Shaping a nanobody against VapC19

VapC19 is a bacterial ribonuclease from the Terrabacteria group, and the sequence used here may cover just one domain of it. The site of interest is mostly helical, with a short loop joining two of its helices.

Target sequence: MKLIDTTIAVDHLRGEPAAAVLLAELINNGEEIAASELVRFELLAGVRESELAALEAFFSAVVWTLVTEDIARIGGRLARRYRSSHRGIDDVDYLIAATAIVVDADLLTTNVRHFPMFPDLQPPY

Starting nanobody: ELQLVESGGGLVQAGGSLTVSCAASGRISDYLYLGWSRQAPGKERELVAVINRDGSTHYADTVKGRFTISRDNAKNTLYLQMNSLKPEDTAMYYCAATPPGLLGFDYWGQGTQVTVSG

The predicted pose of the binder on its target:
Amino acid sequence: MKLIDTTIAVDHLRGEPAAAVLLAELINNGEEIAASELVRFELLAGVRESELAALEAFFSAVVWTLVTEDIARIGGRLARRYRSSHRGIDDVDYLIAATAIVVDADLLTTNVRHFPMFPDLQPPY
Amino acid sequence: ELQLVESGGGLVQAGGSLTVSCAASGRISDYLYLGWSRQAPGKERELVAVINRDGSTHYADTVKGRFTISRDNAKNTLYLQMNSLKPEDTAMYYCAATPPGLLGFDYWGQGTQVTVSG
Repeated sequence: MKLIDTTIAVDHLRGEPAAAVLLAELINNGEEIAASELVRFELLAGVRESELAALEAFFSAVVWTLVTEDIARIGGRLARRYRSSHRGIDDVDYLIAATAIVVDADLLTTNVRHFPMFPDLQPPY
Repeated sequence: ELQLVESGGGLVQAGGSLTVSCAASGRISDYLYLGWSRQAPGKERELVAVINRDGSTHYADTVKGRFTISRDNAKNTLYLQMNSLKPEDTAMYYCAATPPGLLGFDYWGQGTQVTVSG
């Protein structure tokens, strides 16, 4: 299972060819592509009216994860641990990191500096 | 309902060049991605080149520097120019398209055979 964040989703929706190759190869290998409902929130907050149909098609293709109590607790602990040493990480990033831990998924993001809890994390393209 | 028809395949000697084409039944500028995939006998399908709406491209490492994807929106045609061909490039070549929002490639042609000898 792969967990994508908003950076991967936006790259795909904007037509970044590296994102197309990544997602197509995951589907071909039988991998599930998952995302937190927080990514749905961020995409809906930034969408233009003319983009809604494509965005809803994208939503139908992803496995969506709820923000559970366990995720909130772990996300809060991550924020307490990293907030003073790593300024500029949003609360959503901590909750996405917690989601990856709880569901045992590999996180895919181009914004790896926002995930210091995963020190070996590399951008997938 | 986009229809894609590949052509231009054939037999070519190693080190040679070949261009394959894909004629589309509709406006290719409406699609988020266009691409070329290939499948050799007994192998899984490999996505070798992708071009987006604004002309940005991505290539598989196995073909980078040798293959060039391009398109002509006025003719609704996608191209793959293949240079420095190797026997390993022998495969059925398929063009493909992705509508906005969807994951993966949903529209495919029937393919054109490229065979590299020597």

All structures and binding outcomes here come from computation, and none has been measured. Residues are numbered sequentially along each chain, with no antibody numbering scheme. Each design makes one replacement in the template, meaning the best nanobody so far. The first template is the starting sequence, which the calculation cannot place reliably on the target.

What does T57->V do in the nanobody's second binding loop, CDR2? The prediction is essentially unchanged, and the template stays. Valine keeps threonine's branched shape but trades its hydroxyl for a methyl group. Neither version docks convincingly, so there are no contacts to compare.

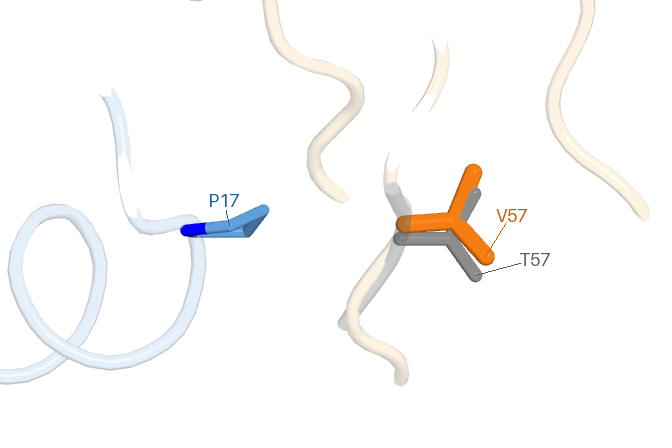
T57->V near target P17, with the old side chain in gray, the new one in orange and the target's residues in blue. In every panel, a dashed line is a polar contact in that particular model; the text follows the consensus of the predictions, so the two can differ.

How does F105->I fare in CDR3? It is disfavored by the calculation. A flat aromatic ring gives way to a smaller, branched side chain. Hydrophobicity alone may not be enough here, though both poses are too uncertain to show why.

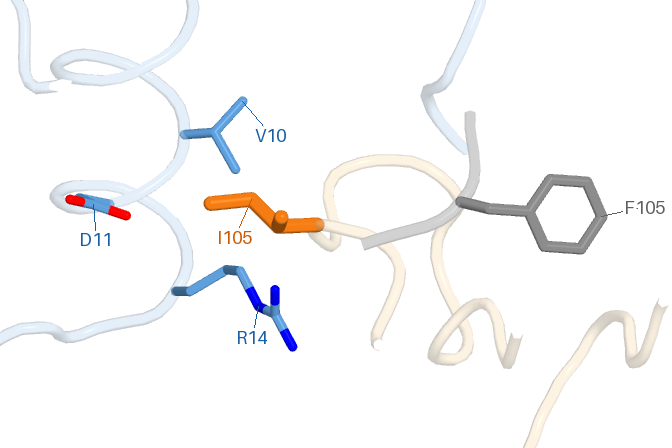
F105->I with target V10, D11 and R14, the old binder laid onto the new pose.

What about G104->W, one position earlier? The modelled interaction gets weaker. Tryptophan adds bulk and restricts a backbone that glycine leaves flexible. Either could matter, but there is no dependable pose to check against.

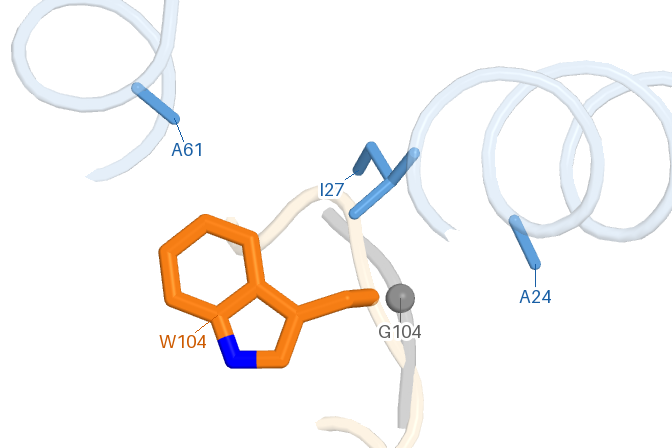
G104->W beside target A24, I27 and A61.

Does G101->L suit the same loop? It comes out behind in the prediction. Leucine offers more hydrophobic surface but also needs more room. The placement remains unresolved, so crowding is only a guess.

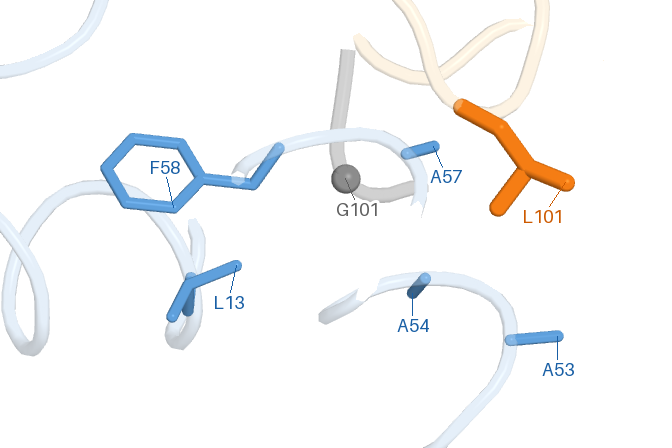
G101->L with target L13, A54, A57 and F58.

What happens with N52->V in CDR2? The predicted effect is negative. The replacement removes an amide that can donate and accept hydrogen bonds, although neither model is firm enough to identify a partner for it.

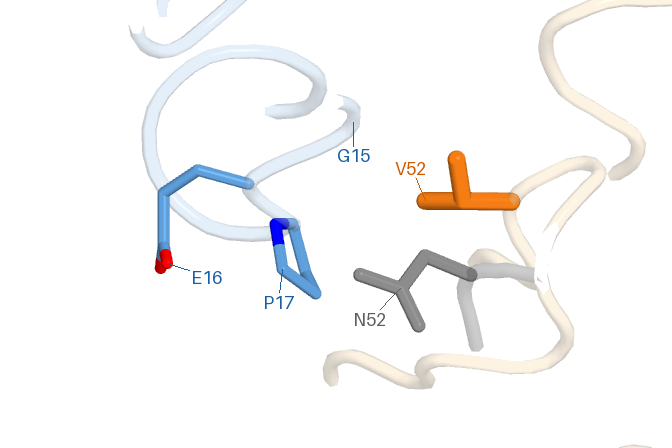
N52->V next to target G15, E16 and P17.

How does S56->N do, further along CDR2? It is favored by the calculation and becomes the template. The nanobody now has a credible pose, with its N56 resting against target P17 at the start of a helix. Asparagine is longer than serine and may reach the proline ring more easily.

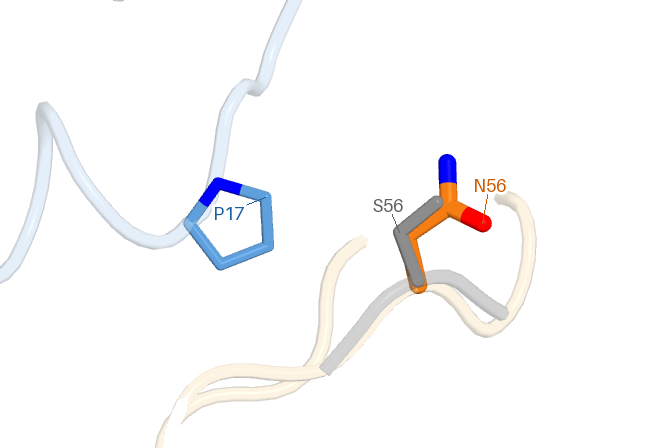
S56->N beside target P17.

What does Y33->R do in CDR1? The modelled interaction gets much weaker. In the template, the binder's Y33 lies against target H12, G15, E16 and A20, and hydrogen-bonds to the backbone of H12 and E16 and to the H12 side chain. With arginine, the pose becomes unreliable. A long, charged side chain is probably hard to accommodate so close to the target's loop.

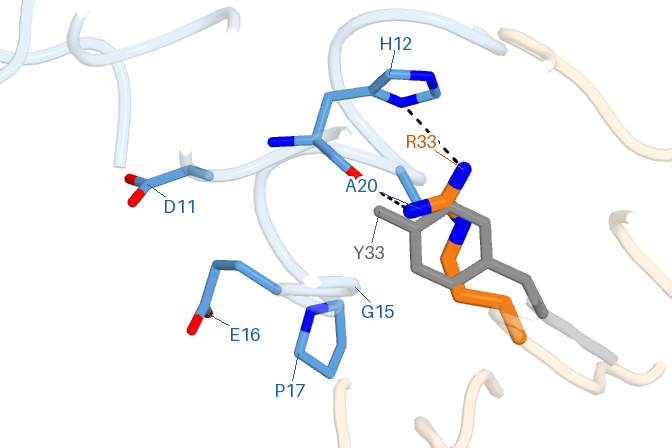
Y33->R among target H12, G15, E16 and A20.

How is L103->N received in CDR3? It is strongly disfavored by the calculation. The binder's leucine nestles among target H12, I27, F58 and A61, a largely hydrophobic patch, while the asparagine design finds no clear placement. Burying an amide there would likely cost its bonds to water and offer little in return.

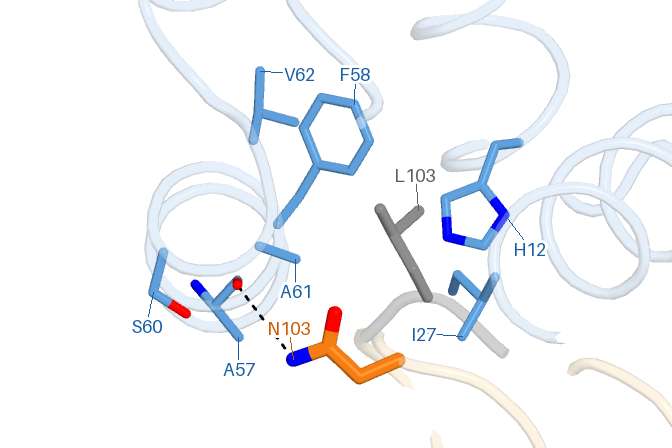
L103->N with target H12, I27, F58 and A61.

What about Y33->W in CDR1? It comes out far behind in the prediction, and the docking becomes uncertain. Tryptophan is still aromatic, but it is wider and lacks tyrosine's hydroxyl. It may be unable to fit against target H12 and E16 while presenting a polar group to their backbone.

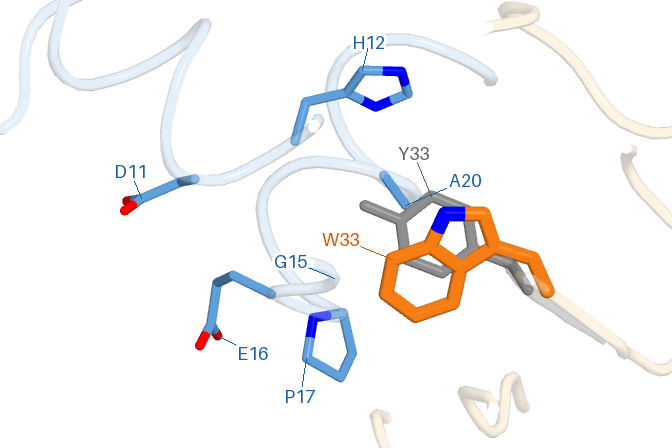
Y33->W with target H12, G15, E16 and A20.

And Y33->Q at the same position? The prediction is about level, so the template keeps tyrosine. Glutamine gives up tyrosine's hydrogen bonds, makes one to the backbone of target G15, and touches G15 and A20. Elsewhere, the binder's G101 backbone gains a hydrogen bond to target H12, and its F105 meets target A20. These gains may offset the losses, suggesting that a neutral hydrogen bond donor that fits can do without a ring.

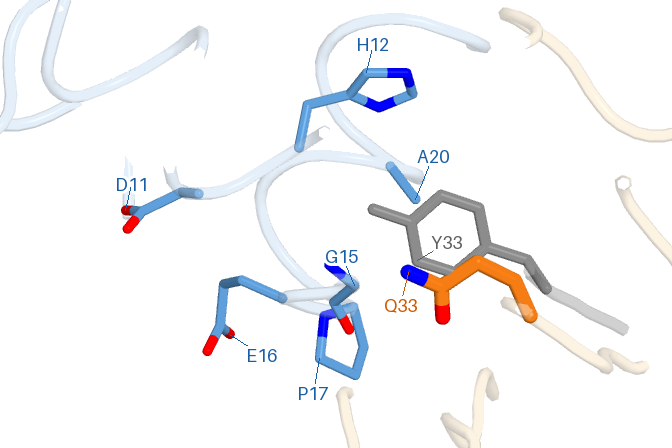
Y33->Q alongside target H12, G15, E16 and A20.

What follows from N52->Y in CDR2? The predicted effect is strongly negative. The binder's N52 sits against target G15 and P17 and hydrogen-bonds to the G15 backbone, whereas tyrosine leaves no trustworthy pose. Since valine also falls behind, this position seems to need both compactness and polarity.

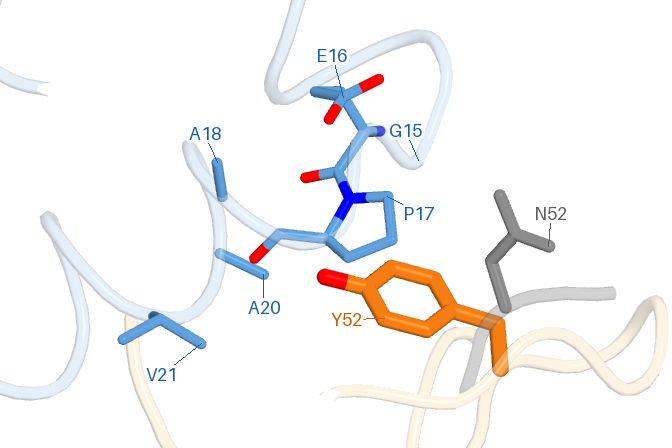
N52->Y near target G15, E16, P17 and A18.

How does G101->F fare in CDR3? It is disfavored by the calculation. The binder's glycine only grazes target H12, L13, A54, A57 and F58, which might look like a gap to fill. Yet phenylalanine unsettles the pose, so the space may be too shallow for a ring.

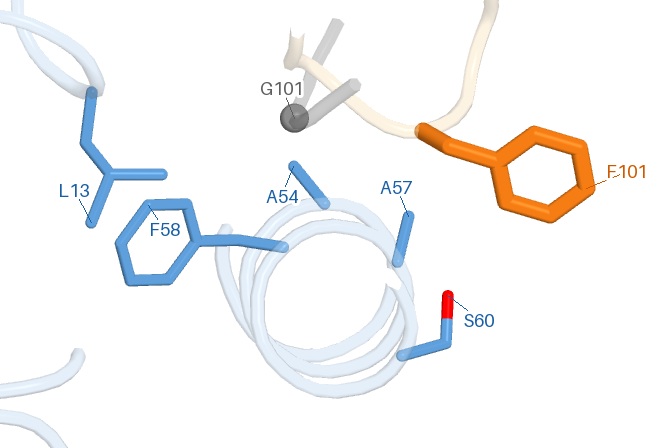
G101->F laid onto the earlier design's pose, with target L13, A54, A57 and F58.

What does F105->D do nearby? The modelled interaction gets much weaker. The binder's phenylalanine leans on target A24, and the aspartate design cannot be placed with confidence. An alanine methyl offers nothing to compensate a buried charge. Together with the isoleucine result, this suggests a preference for a broad, nonpolar ring.

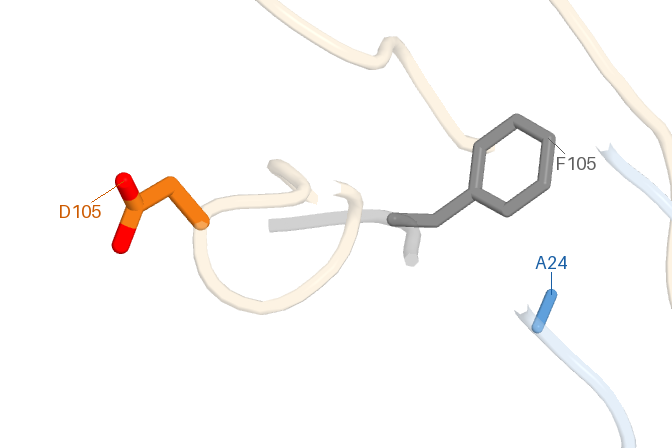
F105->D laid onto the earlier design's pose, beside target A24.

Does G101->W suit CDR3? It comes out behind in the prediction. Glycine's light contacts around target A57 and F58 give way to an ill-defined pose. Leucine, phenylalanine and tryptophan all trail glycine, probably because the loop needs its small size or its backbone freedom.

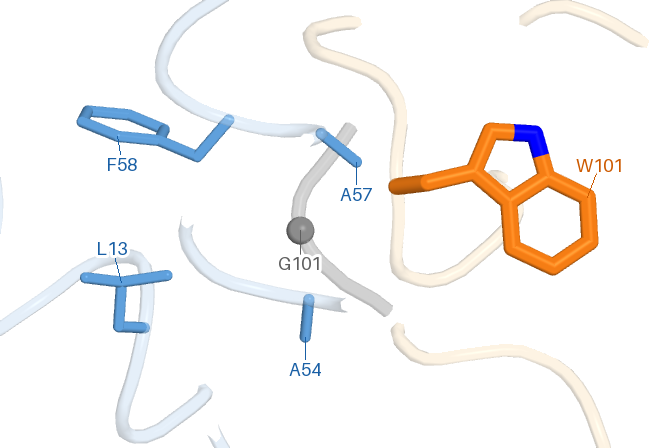
G101->W with target L13, A54, A57 and F58.

What happens with V50->I in CDR2? The predicted effect is negative. The binder's valine fits against target P17 and V21, and isoleucine leaves the placement in doubt. Both are branched and hydrophobic, so the extra carbon may crowd an already snug contact.

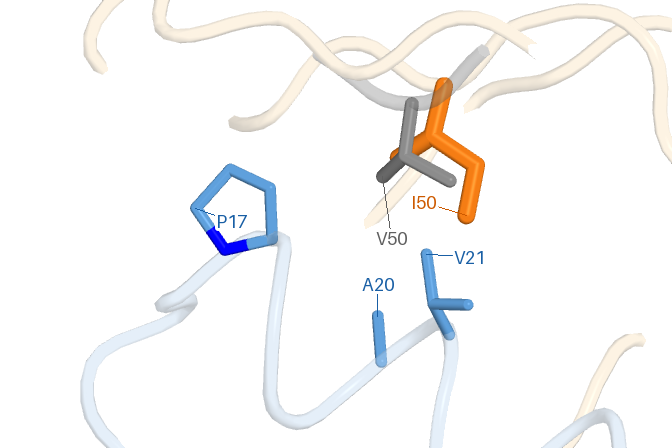
V50->I beside target P17, A20 and V21.

How does R53->T do in the same loop? It comes out far ahead in the prediction and joins N56 in the template. Neither arginine nor threonine makes lasting contact with the target, and the binder's Y33 even loses its hydrogen bond to the target's H12 side chain. The contacts do not explain the gain, though a change in charge or loop shape could contribute.

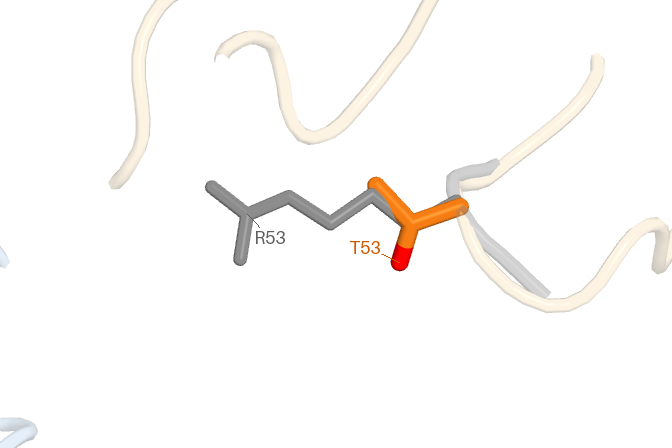
R53->T, with no target residue close enough to be drawn.

What does T98->M do at the base of CDR3? The modelled interaction gets much stronger, and the replacement is kept. Threonine has no consistent target contact, while methionine brushes target H12, A20 and A24. Around it, the binder's Y33 gains a hydrogen bond to the backbone of target G15, its G101 forms a backbone-to-backbone hydrogen bond with target F58, and its L103 reaches target I33. The flexible, nonpolar side chain may fill a small void and help the loops settle.

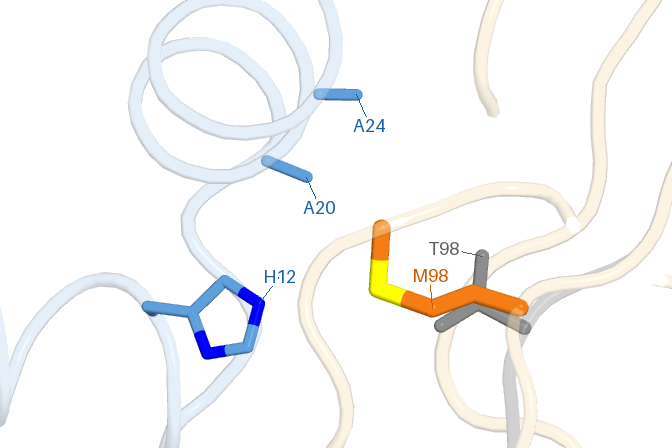
T98->M with target H12, A20 and A24.

The best design in the series combines R53->T + S56->N + T98->M. It comes out far ahead of the start in the prediction, and its interface is modelled with confidence.

Final nanobody: ELQLVESGGGLVQAGGSLTVSCAASGRISDYLYLGWSRQAPGKERELVAVINTDGNTHYADTVKGRFTISRDNAKNTLYLQMNSLKPEDTAMYYCAAMPPGLLGFDYWGQGTQVTVSG

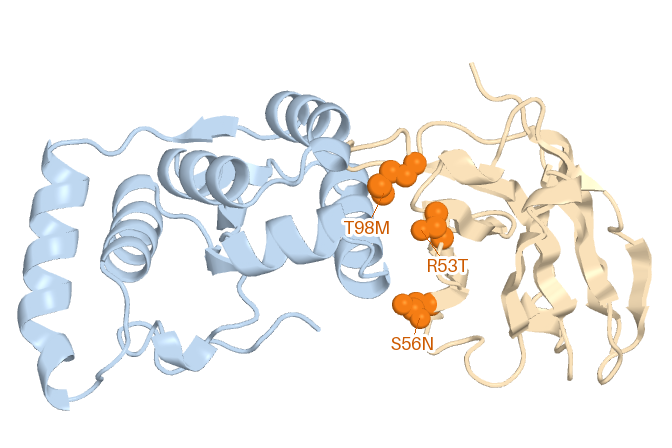
The whole final complex, with the target in pale blue, the binder in pale orange and the side chains that differ from the start as orange spheres.

Against VapC19, the predictions favor neutral hydrogen bond donors facing the target's backbone at H12, G15 and E16. The binder supplies these with asparagine at 52 and tyrosine at 33, where glutamine does about as well in an earlier template. Its L32 also touches target G15, while its L47, V50, N56 and H58 cover the neighboring surface of target P17, A18 and V21.

In CDR3, the predictions favor nonpolar side chains around a glycine. The binder's L103 occupies the patch formed by target H12, I27, I33, F58 and A61, its L102 and F105 cover target A57 and A24, and its G101 bonds to the target through its backbone. Methionine at 98 and threonine at 53 are strongly preferred to the starting residues despite little or no direct contact.

The calculation argues against large side chains at binder positions 101 and 104, arginine or tryptophan at 33, valine or tyrosine at 52, a polar amide at 103, isoleucine or aspartate at 105, and even the small step up to isoleucine at 50.